# Fitting a nanobody to a Leptospira immunity protein

A leucine near the end of a target helix sat at the heart of this site, with nanobody side chains gathered around it and a histidine hydrogen-bonded to its backbone. The target was the Immunity MXAN-0049 protein domain-containing protein from Leptospira, or possibly one domain of it.

Target sequence: MVDHHSLPQPVVSKRIKDLVESLLPNKIHWVPAEIDTDKEVYHYFIMIPPEINCLDYEKSKLHLQADGQIFEVQEMVLDPEKLKTYSYGDRGIFRFTAGITYYLIEEQIASAIQLLNPLGVRFIPLADWNFKTAFH

Starting nanobody: QLQLVESGGGLVQAGGSMRLSCAASGSIFNALMGWHRQAPGKQRELVAAIFGSLIIYDDSVKGRFTISRDNTKNTVYLQMNSLKVEDTAVYYCARLDLDGNAQIYWGQGTQVTVSS

Folding the sequences together gives this model.
């Protein structure tokens, strides 16, 4: 698995799972998975992080459907007051749904994964997220 | 910490052993430390990483290489045994402070050459 898919959940290699579990002990639900190829069976882990919605619905740019339901978030702004209510461990990696499911990762954890030069996970750029303020 | 100094590289015959050291200028207690390598014409790749009791190896080096650390000397080691010509590369030390900013720091690298 070399690409992130927004649904259902990220699928990662054992080394990514082990690193994340060391950094965020007991915060992620892992489901073992196997991919059979013609040559080998590969073992992966489905990452099911906690569901936390810290979206600022008033300041974010939302794309709405005709019935008023959210289709997607075009510009994401997080609510720092909501984020403050969660510990570092709980908001290290989390997900929420606003039309589609979004996965968010704290900068330090993303950098730790990137240090492994991973082949099993790709990150969507986080430049438009105010994580430094939210993750003291 | 801003300074990482690798040492211990050089020329070795295939089947031989070599130990690399990476001295950091500050405490590595809360740091994820790693060794990477880059052969000519190839991209940099992970060799091994260490954080606390967690140790990760690339499959190509498992059973041959051992990463370790000495927190009192702020030094990370890579013991390389049963060396192959394919291990020839510049080896880089990497550091990420998990209680600092999200910046990965790299050493300048040390050349390892394995001759047949």
């Amino acid at each position: 698995m070399v690409d992130h898919h927004s649904l259902p959940q990220p699928v990662v290699s054992k080394r990514i799972k082990d690193l994340v579990e060391s950094l965020l002990p007991n915060k992620i639900h892992w489901v073992p998975a196997e991919i059979d190829t013609d040559k080998e069976v590969y073992h992966y882990f489905i990452m099911i992080p906690p569901e936390i919605n810290c979206l600022d619905y008033e300041k974010s740019k939302l794309h709405l459907q005709a019935d008023g339901q959210i289709f997607e978030v075009q510009e994401m702004v997080l609510d720092p007051e909501k984020l403050k209510t969660y510990s570092y461990g709980d908001r290290g990696i989390f997900r929420f749904t606003a039309g589609i499911t979004y996965y968010l990762i704290e900068e330090q954890i993303a950098s730790a994964i990137q240090l492994l030069n991973p082949l099993g996970v790709r990150f969507i750029p986080l430049a438009d997220w105010n994580f430094k303020t939210a993750f003291h | 910490q801003l300074q990482l100094v690798e040492s211990g590289g050089g020329l070795v015959q295939a089947g031989g052993s070599m130990r690399l050291s990476c001295a950091a200028s500050g405490s590595i207690f809360n740091a994820l430390m790693g060794w990477h390598r880059q052969a000519p014409g190839k991209q940099r790749e992970l060799v091994a990483a260490i954080f606390g009791s967690l140790i990760i190896y690339d499959d190509s080096v498992k059973g041959r290489f051992t990463i370790s650390r000495d927190n009192t000397k702020n030094t990370v080691y890579l013991q390389m045994n049963s060396l192959k010509v394919e291990d020839t590369a510049v080896y880089y030390c990497a550091r990420l402070d998990l209680d600092g900013n999200a910046q990965i720091y790299w050493g300048q690298g040390t050349q390892v050459t394995v001759s047949s």

All structures and effects on binding here were computational predictions, not measurements. Residues are numbered sequentially along each chain, without an antibody numbering scheme.

That leucine, L115, lay beside the target's A112 and L116, while another helical stretch contributed L19 and L23. Each mutant was built on, and compared with, the best sequence so far: the working design.

## L96R and L98I

In the nanobody's CDR3, L96 rested against target S111 and A112, and L98 against target L23. The double mutant ranked lower. It could not be placed reliably on the target, perhaps because arginine brought a long, charged side chain into a tight, largely nonpolar spot.

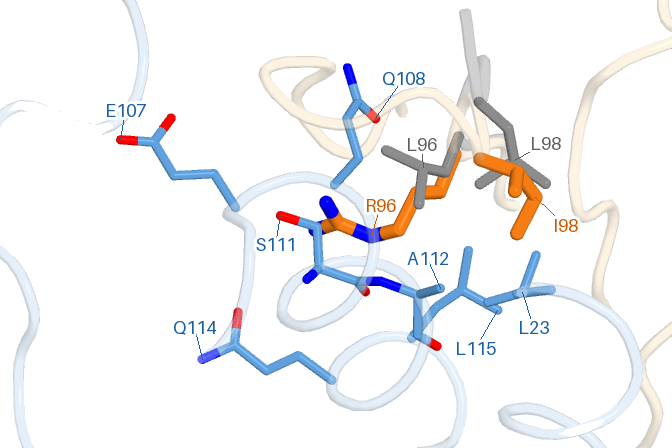
L96R and L98I laid onto the earlier pose near target L23, S111 and A112, with old side chains gray, new ones orange and target residues blue. Dashes in these pictures mark polar contacts in a single prediction; the text goes by what most predictions agree on, which may be fewer bonds.

## I56W and A94L

I56 in CDR2 touched target R15 and L116, and A94 in CDR3 touched target L115. Predicted affinity was lower with both enlarged, and no dependable pose emerged. Either side chain may have outgrown its space.

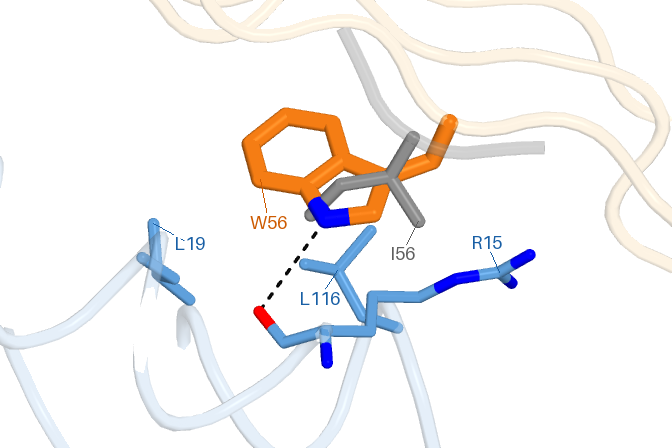
I56W beside target R15, L19 and L116.

## A31S

A31, in CDR1, had no consistent contact with the target. Serine ranked higher, and this mutant became the working design. S31 made no lasting contact either, so the contacts did not explain the gain.

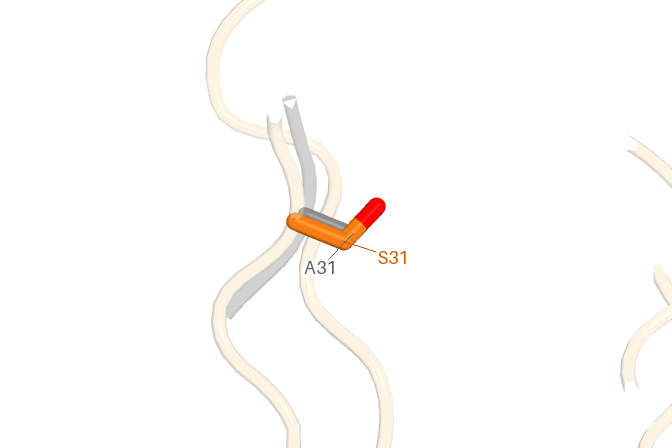
A31S, with no target residue close enough to draw.

## F51Y and G52K

In CDR2, F51 leaned on target L23, while G52 had no regular partner. Predicted affinity was much higher, and both mutations were carried forward.

Y51 kept target L23 and also reached S22, a pairing that plausibly suited an aromatic ring with a polar tip. K52 formed no stable contact, though replacing a flexible glycine can restrain a loop. This mutant alone could not assign the credit.

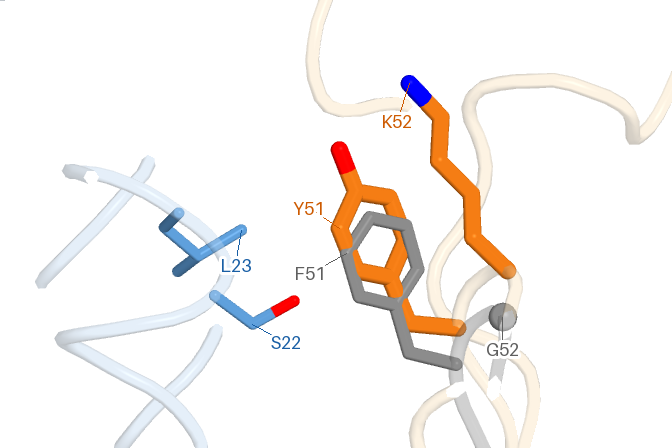
F51Y and G52K with target S22 and L23.

## L96A and Q103E

In CDR3, L96 lay against target S111 and A112, and Q103 had no persistent contact. The pair ranked higher and joined the working design.

A96 touched only target A112, E103 grazed target S111, and the nanobody's L98 gained a contact with target Q108. A smaller residue at 96 may have let the loop settle against the helix, although the glutamate could also have contributed.

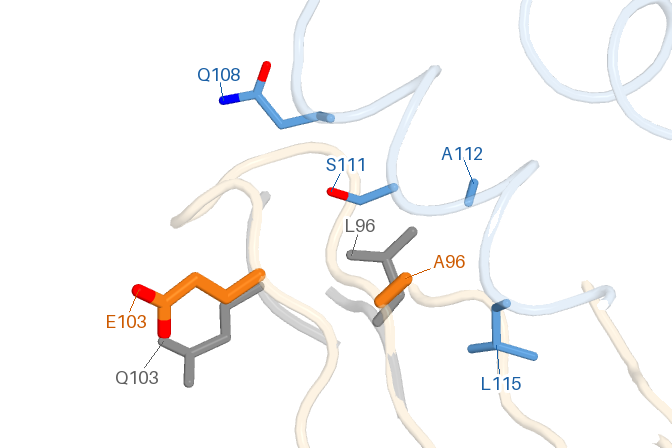
L96A and Q103E near target Q108, S111, A112 and L115.

## A49M and I104L

A49 in CDR2 just brushed target L115 and L116, while I104 in CDR3 sat against target S111, Q114 and L115. This mutant ranked far lower, and its pose was uncertain. Methionine may have crowded the target leucines, or leucine's different branching may have spoiled the fit at 104.

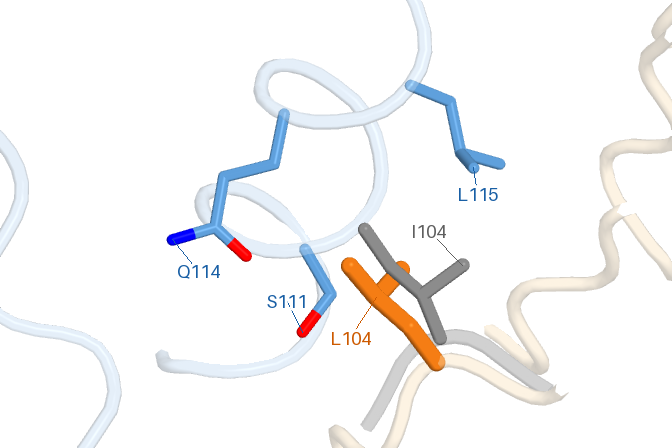
I104L beside target S111, Q114 and L115.

## L32F

L32 in CDR1 bridged the helices, touching target L19, A112 and L115. With this single mutation, predicted affinity was much lower.

F32 kept those partners and added target L116, but in CDR3, A96 lost target A112 and I104 lost target S111. The larger ring probably made room for itself at that loop's expense.

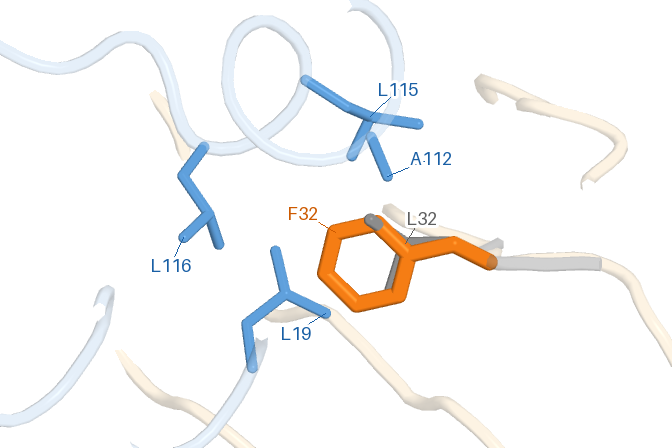
L32F among target L19, A112, L115 and L116.

## Y51F and I55L

Y51 contacted target S22 and L23, while its CDR2 neighbour I55 had no firm contact. The ranking was essentially unchanged, so the working design stayed.

F51 held both partners, although the nanobody's A96 lost target A112. The tyrosine hydroxyl therefore looked dispensable, hinting that G52K had mattered in the earlier gain.

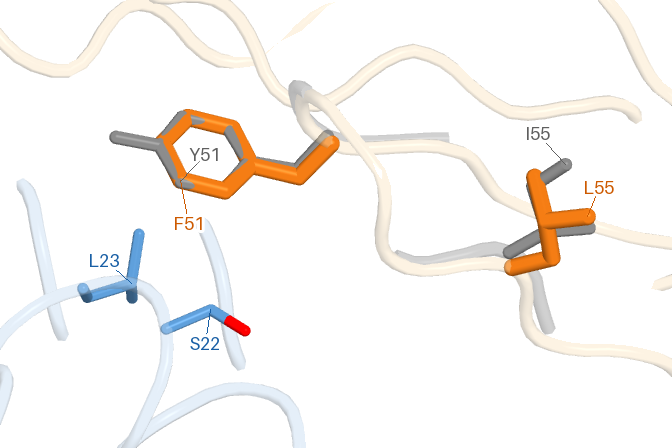
Y51F and I55L with target S22 and L23.

## A102F

A102 in CDR3 nestled against target E107 and Q108 and made a backbone hydrogen bond to S111. Phenylalanine ranked lower.

F102 touched target E107, A110, S111 and Q114, but gave up Q108 and the hydrogen bond. The nanobody's A96 and I104 also lost target A112 and S111, respectively. Wider reach apparently did not make up for unseating the loop.

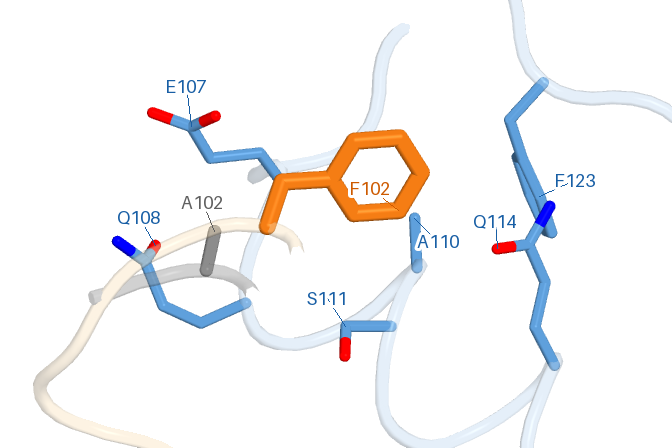
A102F with target E107, Q108, A110, S111, Q114 and F123.

## S53T

S53 in CDR2 did not consistently engage the target. Predicted affinity stayed about level with threonine, which was not kept. T53 found no partner either. The contact between nanobody A96 and target A112 disappeared again, suggesting that losing it alone cost little.

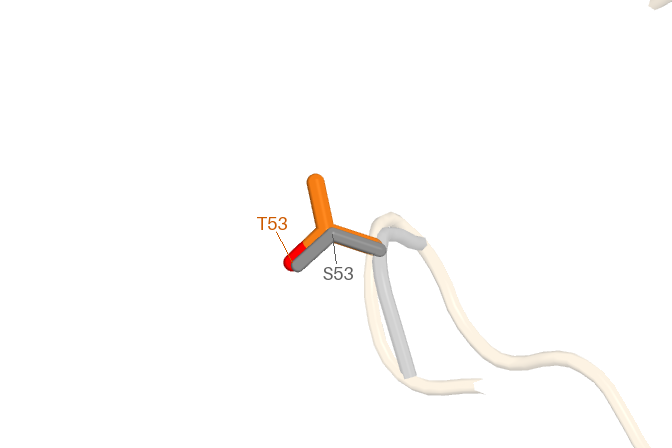
S53T, with no target residue within drawing distance.

## L32F and A96L

The nanobody's L32 touched target L19, A112 and L115, and its A96 shared A112. Enlarging both gave a mutant that ranked far lower and had no trustworthy pose. Crowding around target A112 was a plausible cause, though L32F had already been very costly alone.

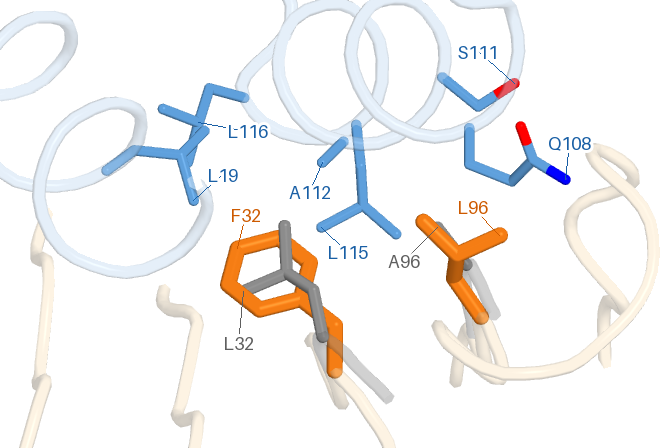
L32F and A96L near target L19, Q108, S111, A112, L115 and L116.

## D97Q and E103H

These acidic CDR3 residues only skimmed the target, D97 at Q108 and E103 at S111. The mutant ranked about the same and was set aside. Q97 and H103 made the same glancing contacts, so neither negative charge appeared essential.

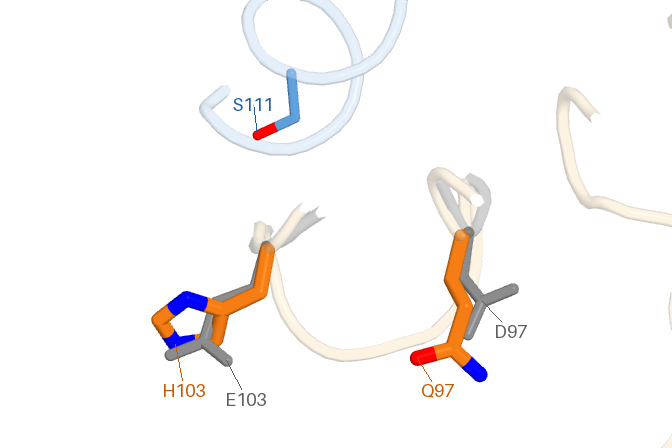
D97Q and E103H with target S111.

## Y51V and L54M

In CDR2, Y51 covered target S22 and L23, and L54 met target D18 and L19. Predicted affinity was lower for this pair.

V51 only grazed target L19, S22 and L23, while M54 traded target D18 for S22. In CDR3, A96 lost target A112 and L98 lost target Q108. Valine was probably too short to replace a ring, but methionine may have shared the blame.

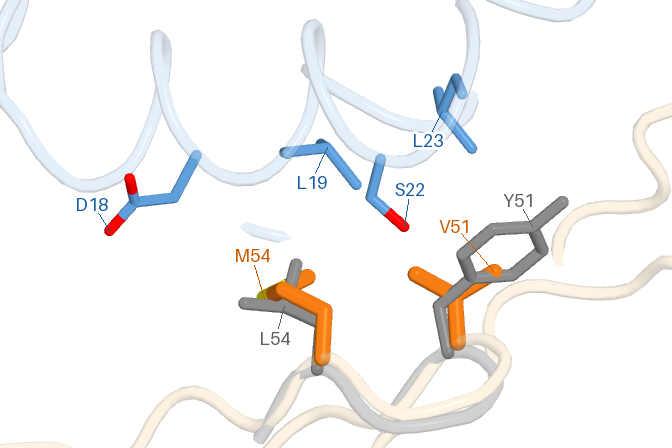
Y51V and L54M beside target D18, L19, S22 and L23.

## R95Y and A102L

In CDR3, R95 lightly touched target L115, while A102 met target E107 and Q108 and hydrogen-bonded to S111. The mutant ranked much lower.

Y95 remained a marginal contact. L102 touched target E107 and S111 and kept the backbone hydrogen bond, but lost Q108. Elsewhere, nanobody H36 gained packing against target L115, and L98 against A112, while nanobody Y51, A94 and A96 lost target S22, L115 and A112, respectively.

Both larger residues tried at 102 thus lost target Q108, suggesting that bulk there shifted the interface even when the hydrogen bond survived. R95Y may have added to the damage.

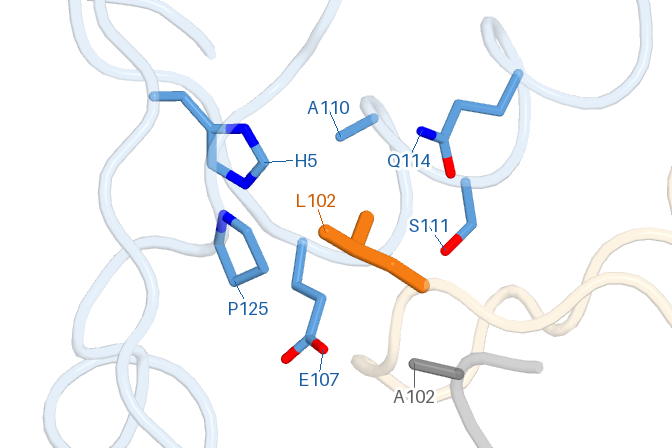
A102L, with the old binder laid onto the new pose, near target E107, A110, S111 and Q114.

## Y51F and A96L

These mutations restored starting residues where the nanobody's Y51 touched target S22 and L23, and its A96 touched target A112. Predicted affinity came out lower.

F51 kept its partners and L96 regained target S111, but nanobody L98 lost target Q108 and I104 lost target S111. Since Y51F had been tolerated alongside I55L, leucine at 96 was the likelier cause.

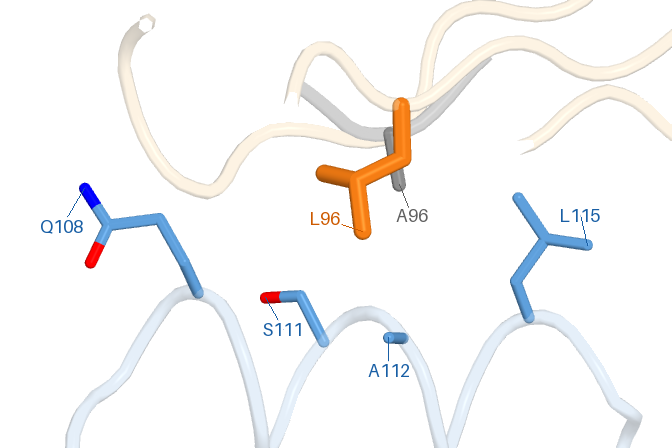
A96L near target Q108, S111, A112 and L115.

## The design with A31S, F51Y, G52K, L96A and Q103E

The best design carried these five mutations. It ranked far higher than the starting nanobody, and its interface was predicted with confidence.

Final sequence: QLQLVESGGGLVQAGGSMRLSCAASGSIFNSLMGWHRQAPGKQRELVAAIYKSLIIYDDSVKGRFTISRDNTKNTVYLQMNSLKVEDTAVYYCARADLDGNAEIYWGQGTQVTVSS

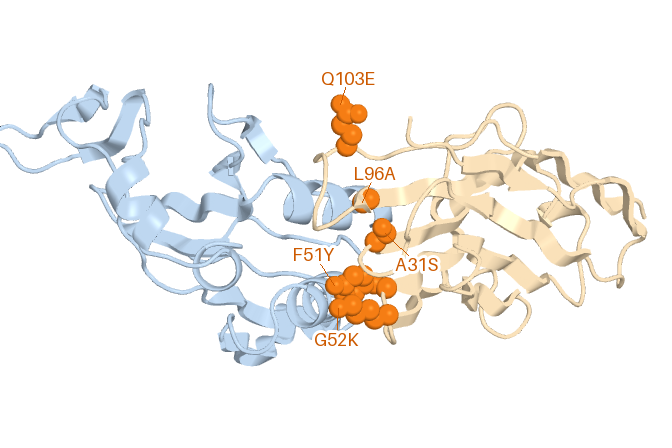
The final complex, with the target pale blue, the nanobody pale orange and side chains that differ from the start as orange spheres.

## What this target wants from a binder

The predictions favored closely fitted, nonpolar side chains around target L115 and L116, supplied by nanobody L32, L46, I56, A94 and I104. In the framework, H36 hydrogen-bonded to the backbone of target L115, and R44 made a backbone hydrogen bond to target N117.

On the other helix, they favored an aromatic residue at nanobody position 51 over target S22 and L23, supported by the binder's L54 and L98. Along target E107 to A112, small CDR3 residues fared best: alanine at 96 and 102, with G100 and A102 making backbone hydrogen bonds to target Q108 and S111. The nanobody's S31, and possibly K52, helped without steady contacts.

The main thing to avoid was extra bulk against the helices. Phenylalanine at binder position 32 or 102 lowered predicted affinity by itself, and paired mutations cast suspicion on larger residues at 49, 56, 94 and 96.